# Nanobody substitutions against a tail completion protein

Target, the tail completion protein: MSDPTPIYSIRTITEQSLLAWFTTNAEWLPGVAIHAGQTDETRTVPMIILHAESARAARDLGAKPLGNFELTVKIYIYSSADDSTLEEHRQRVEVVQAIMEDDAGVKAAWTEGELYSIWIESDDEGVADRRYGNVLSYTLVAVYPPA

Starting nanobody: QVQLQESGGGLVMTGGSLRLSCAVSGRTRSVFVMAWFRQAPGKEREFVSGMQLVVDTTYSADSVKDRFTISRDKTKNTVYLQMNSLKPEDTAVYYCAASTKPRTLKQMLLESGYYWGQGTQVTVSS

The two are predicted to dock like this:
Amino acid sequence: MSDPTPIYSIRTITEQSLLAWFTTNAEWLPGVAIHAGQTDETRTVPMIILHAESARAARDLGAKPLGNFELTVKIYIYSSADDSTLEEHRQRVEVVQAIMEDDAGVKAAWTEGELYSIWIESDDEGVADRRYGNVLSYTLVAVYPPA
Amino acid sequence: QVQLQESGGGLVMTGGSLRLSCAVSGRTRSVFVMAWFRQAPGKEREFVSGMQLVVDTTYSADSVKDRFTISRDKTKNTVYLQMNSLKPEDTAVYYCAASTKPRTLKQMLLESGYYWGQGTQVTVSS
């Protein structure tokens, strides 16, 4: 009885928890591919990419060296300008934001560790290569089990 | 800060039809789900029909799914419940409900977390 527990990246755990949450809500995103982690942005649209871009240990006064992390999460949302109007794309962005901001639901989806808070920082929109794209940036504060 | 006002209730004979309306005001762009519930005398409030806005998907309770249709008018911020082939068992106070959060089908059936209208009486006589 000495097999070690596997060590998982806190960024990977974050991405997988968000993927599970968005999968629960997939009926709100019909025909949309949902990816966790870094992926090739040339993939078929419409798509959403859930990317935990960075994680920084919380080092505030009295904080322990393990446990608390501040993460930057980027959610990329792409639609084809051939298949969607800008209005339809923006409605998709609003749905994604509402799914993320269901605080009780997203926290309940955390299967390892605990999500304490989630805060939107920005929503940046662009058009390139016949795509509409938005990047939602969130700050998450979470605790994860020690390695 | 979503306000809901039902109208269109009344007395109707068995086999008749009514159309209920729910006017939505306030922060209407924040509304993701609209639903109708009903409460008969002495019974608990029950789900009747609901709509996931944006995706325009509708769901209705089995007891009404072939007789009642939920719809909306995007230009008037109004949701309707068309009730056909009415039965005495449909006698109830009908409530409009709105959610500012996306809901799955299972969540749509739950009363908690909705904003509620005042209700409108529907009476179906023999």

The target site lies mostly on helices, around E27 and W28 and from Q91 to E101, with P30 and D102 in loops. The nanobody meets it with all three binding loops, CDR1 to CDR3. Numbering runs sequentially along each chain rather than by an antibody scheme, and every substitution is in the nanobody. All structures and binding outcomes here are computational estimates, and none has been measured.

## The loops around target W28

Problem: How does the starting design fare with Q52I in CDR2 and P102Q and R103Y in CDR3?

Solution: It comes out far behind in the prediction, with no reliable binding pose. Originally, nanobody Q52 hydrogen-bonds to target E27, P102 rests on target W28 and A98, and R103 makes a backbone hydrogen bond with W28. Isoleucine cannot supply Q52's bond, and glutamine brings a polar group to a nonpolar patch. Either could contribute.

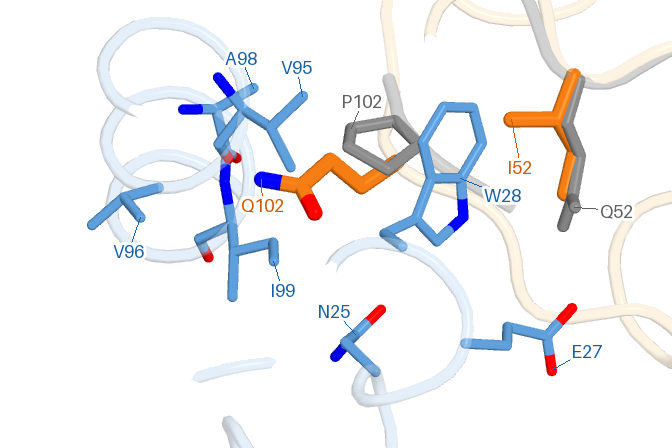
P102Q and Q52I overlaid on the earlier pose near target E27, W28 and A98, with old side chains gray, new ones orange and target residues blue. Throughout, dashed lines are the polar contacts of just the one model drawn; the text goes by what most predictions agree on, which may be fewer bonds.

Problem: What happens with L53I in CDR2 and T104L in CDR3?

Solution: This variant scores far below the start and cannot be placed with confidence. Nanobody L53 only grazes target W28, while T104 lies against target E27. A larger, nonpolar leucine may sit poorly beside that carboxylate, though isoleucine could also disturb CDR2.

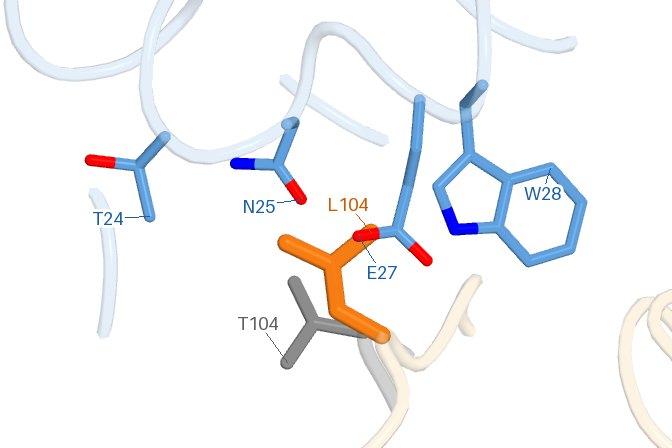
T104L overlaid on the earlier pose, beside target T24, N25, E27 and W28.

Problem: How do F32Y in CDR1 and Q52V in CDR2 compare with the start?

Solution: The pair ranks far lower, and its pose is uncertain. Nanobody F32 fits against the nonpolar target residues W28, V95 and A98, where tyrosine would add a hydroxyl. Valine at 52 cannot hydrogen-bond to target E27 and may be too short to compensate by packing.

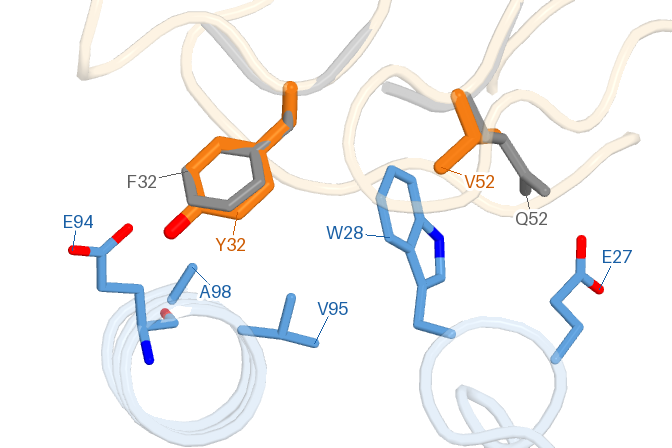
F32Y and Q52V overlaid on the earlier pose, near target E27, W28, V95 and A98.

Problem: What follows from combining F32P, L53V and V55Y?

Solution: The combination is predicted to destabilize the complex greatly, leaving no dependable pose. Proline removes the aromatic ring at nanobody position 32 and constrains the backbone. In CDR2, valine shortens the peripheral L53, and tyrosine may crowd the spot where V55 meets target W28 and P30.

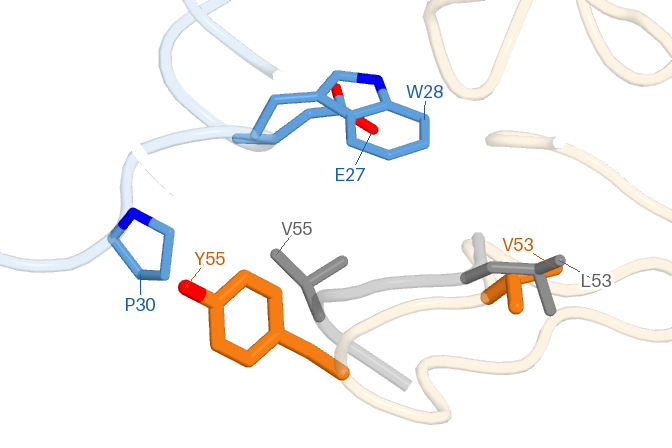
V55Y and L53V overlaid on the earlier pose, near target E27, W28 and P30.

Problem: Where does a variant with F32V and V54Y rank?

Solution: It ranks far below the start, with no clear binding arrangement. Valine probably covers less of target W28, V95 and A98 than phenylalanine does. Tyrosine meanwhile enlarges CDR2 position 54, where valine touches target V95. The two effects cannot be separated.

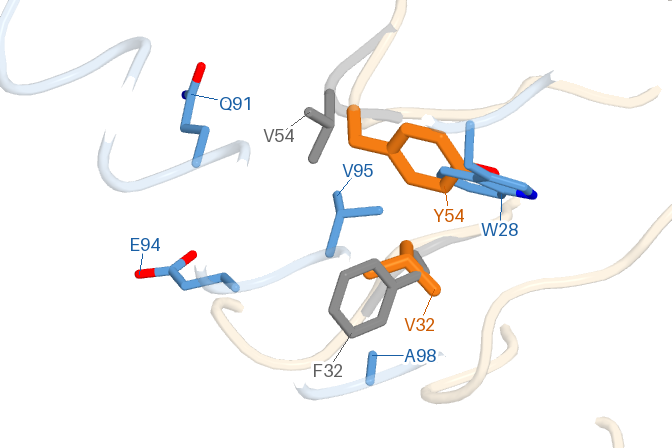
F32V and V54Y overlaid on the earlier pose, near target W28, Q91, V95 and A98.

## The surface at target E27 and W28

Problem: What do Q52M in CDR2 and L105T in CDR3 do together?

Solution: They come out ahead in the prediction, and this variant becomes the best design so far. Nanobody M52 gives up glutamine's hydrogen bond but lies against both target E27 and W28. T105 keeps leucine's backbone hydrogen bond to E27 and adds another, presumably through its hydroxyl, while T104 loses its packing on E27. A flexible nonpolar chain on the tryptophan and a donor for the glutamate plausibly explain the gain, although neither is tested alone.

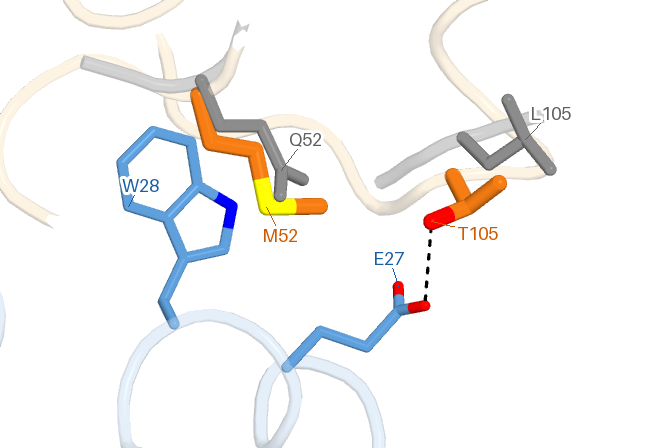
Q52M and L105T beside target E27 and W28.

Problem: With M52 and T105 in place, what is the effect of V33I, M52S and T105L?

Solution: The variant scores far below the best design so far and lacks a trustworthy pose. Serine is probably too short to span target E27 and W28, and restoring leucine removes the hydroxyl at nanobody position 105. Isoleucine also adds bulk in CDR1, where V33 already touches W28.

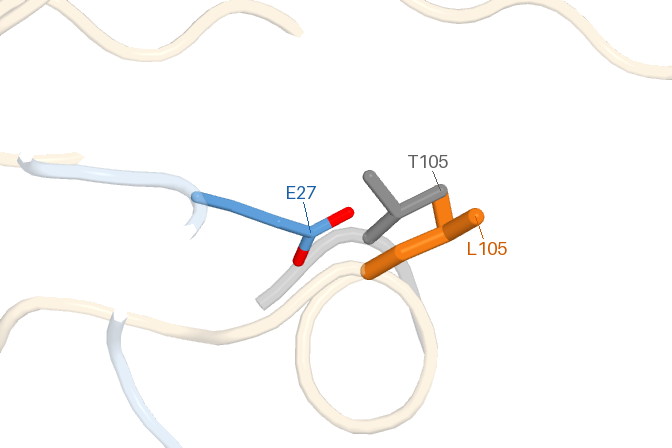
T105L overlaid on the earlier pose, beside target E27.

Problem: How does the design respond to F32Y with R103H?

Solution: It ranks lower. Nanobody Y32 still contacts target W28 and A98, H103 retains the backbone hydrogen bond with W28, and T104 gains packing on target T24. These contacts do not explain the decline. Partly burying tyrosine's hydroxyl may carry a cost, as may losing arginine's charge near an acidic surface.

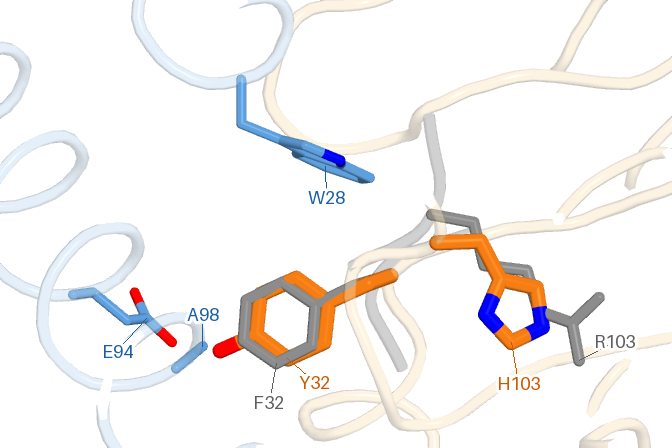
F32Y and R103H near target W28, E94 and A98.

Problem: What results from V33N in CDR1 and L53R in CDR2?

Solution: The prediction puts this variant far behind and settles on no convincing pose. Nanobody V33 sits against target W28, and L53 brushes it. Replacing them with an amide and a charged group probably makes a poorer surround for the largely nonpolar indole ring.

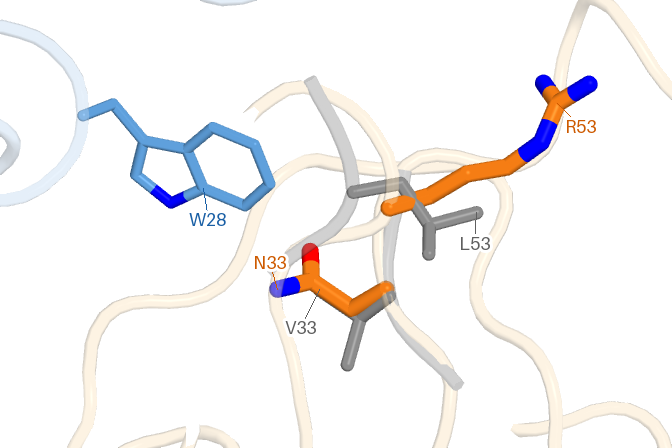
L53R and V33N overlaid on the earlier pose, beside target W28.

Problem: How do F32T, L53F and R103M fare as a group?

Solution: They rank far lower, and the nanobody's placement becomes doubtful. Small, polar threonine seems a poor replacement for the ring against target W28 and A98. Methionine could in principle keep the backbone bond at 103 but loses the charge, while phenylalanine enlarges the marginal contact at 53.

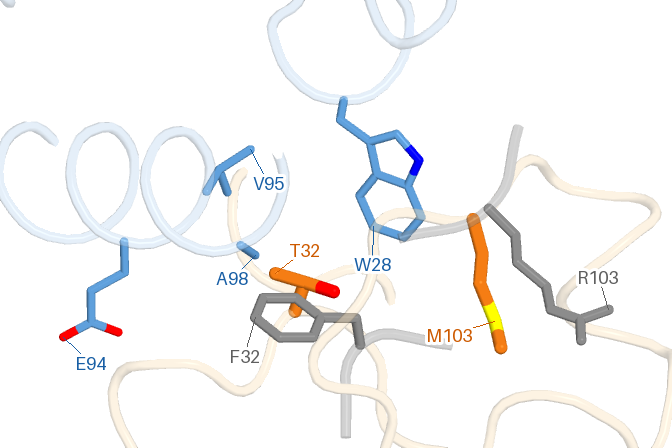
F32T and R103M overlaid on the earlier pose, near target W28, E94, V95 and A98.

Problem: What is the outcome of M52Y, L53W and T104H?

Solution: A large destabilization is predicted, with no well-defined pose. Rigid tyrosine replaces the methionine fitted against target E27 and W28. Rings also arrive at nanobody positions 53 and 104, which make only glancing contact, the latter with target T24, N25, E27 and W28. Crowding is a plausible cause.

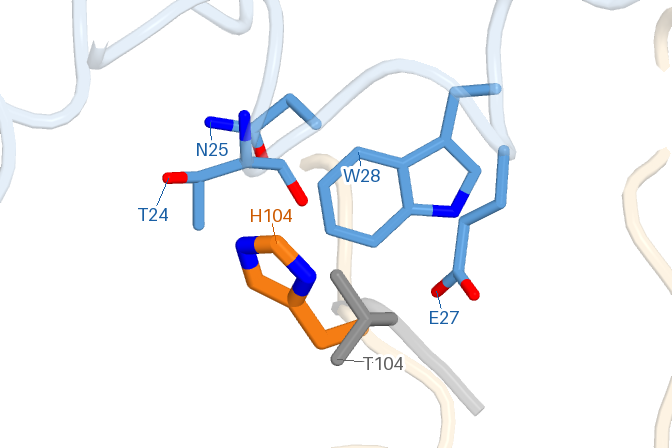
T104H beside target T24, N25, E27 and W28.

## The target's Q91 to D102 stretch and the rim of the site

Problem: What changes with K101R, P102L and L109G, all in CDR3?

Solution: The variant scores above the best design so far and replaces it. Nanobody R101 preserves lysine's salt bridge with target D102, and L102 touches target W28, A98 and I99, as proline does just before the change. Position 109 has no lasting target contact either way. Leucine may fill the nonpolar patch better, or arginine may pair better with the carboxylate, but the unchanged partners leave the cause open.

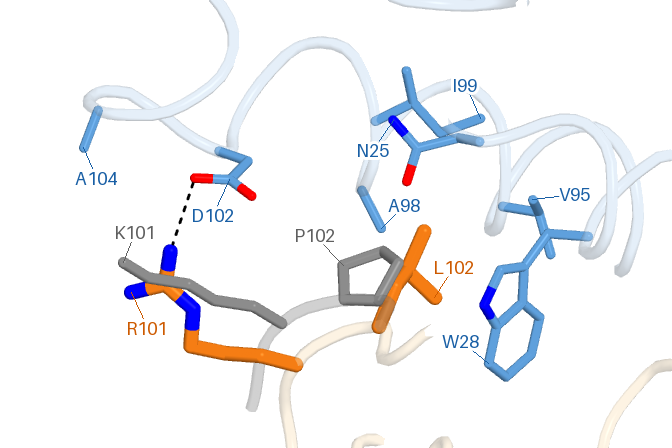
P102L and K101R near target W28, A98, I99 and D102.

Problem: Building on that design, how do V31P in CDR1 and V54F in CDR2 perform?

Solution: They are predicted to stabilize the complex, and both are carried forward. Where nanobody V54 touches target V95, F54 reaches target Q91 and E94, probably resting on their nonpolar stems. Position 31 makes no consistent contact before or after, though proline might stiffen CDR1. The tolerated ring at 54 suggests that size there was not the main trouble with F32V and V54Y.

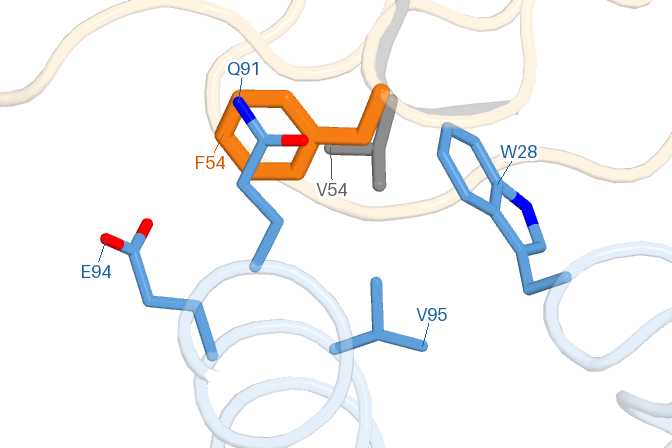
V54F near target W28, Q91, E94 and V95.

Problem: What is the effect of M34V in CDR1 with T104N and K106D in CDR3?

Solution: The variant comes out about level in the prediction and is not adopted. Unlike the lightly touching threonine, nanobody N104 hydrogen-bonds to the backbone of target T24 and packs against target E27. Positions 34 and 106 have no sustained contact with the target. The new bond may merely replace one to water, or the other substitutions may offset it.

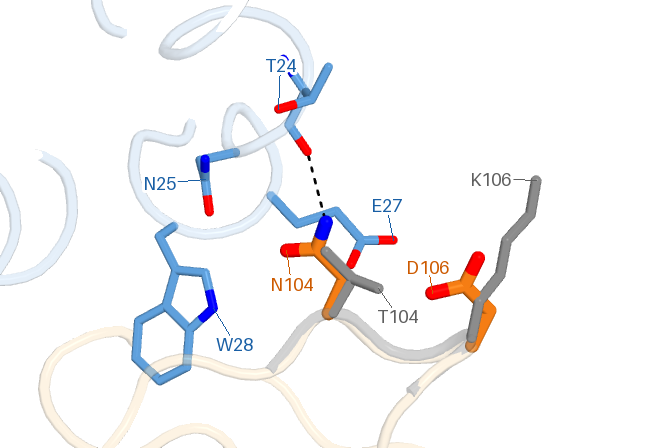
T104N and K106D near target T24, N25, E27 and W28.

Problem: How do R29L in CDR1 and L53F in CDR2 compare with the best design so far?

Solution: They rank lower and are not kept. Nanobody R29 forms a salt bridge with target E101, whereas L29 finds no stable partner. F53 skims target W28 much as leucine does. The lost charge pair is the likelier cause, though it is not isolated.

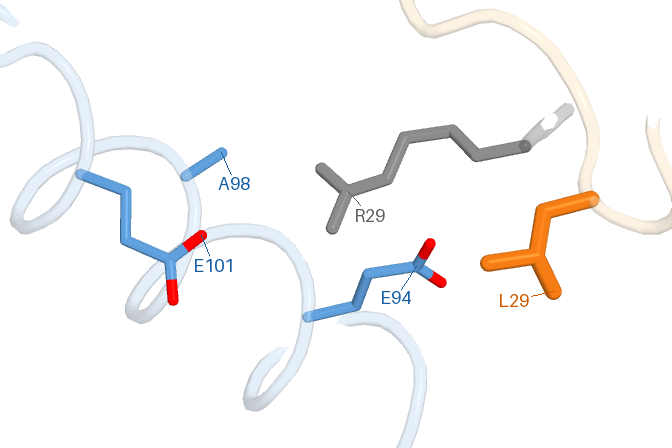
R29L near target E94, A98 and E101.

## The whole interface

The best design overall carries V31P, Q52M, V54F, K101R, P102L, L105T and L109G. It ranks far higher than the start, and its interface is predicted with confidence.

Final nanobody: QVQLQESGGGLVMTGGSLRLSCAVSGRTRSPFVMAWFRQAPGKEREFVSGMMLFVDTTYSADSVKDRFTISRDKTKNTVYLQMNSLKPEDTAVYYCAASTRLRTTKQMGLESGYYWGQGTQVTVSS

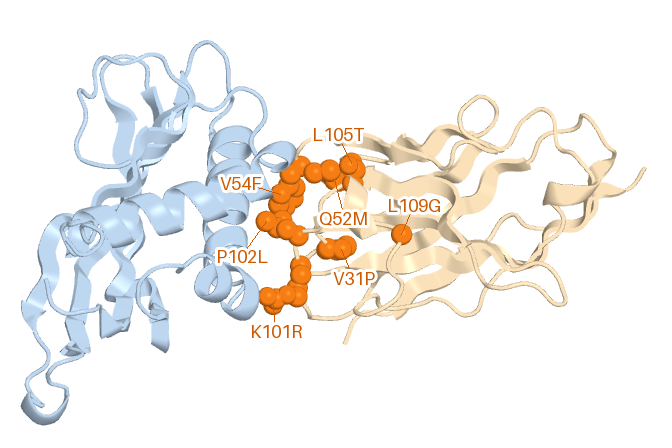
The final complex, with the target pale blue, the nanobody pale orange and side chains that differ from the start as orange spheres.

The predictions favor a nonpolar cradle for target W28, built from nanobody F32, V33, M52, V55 and L102. F32 and L102 extend it over target V95, A98 and I99, and F54 adds a ring against target Q91 and E94. Around this core, they favor a small hydrogen-bond donor, nanobody T105, for target E27, and the backbone bond from nanobody R103 to W28. Positive side chains suit the acidic rim, with nanobody R29 meeting target E101 and nanobody R101 meeting target D102.

The changes to avoid, on these predictions, are replacing nanobody F32, shortening position 52, putting polar side chains into the cradle and removing the charge at 29. Every variant that alters L53 also falls behind, despite its slight contact. Because substitutions always come in groups, these preferences are inferences about each position.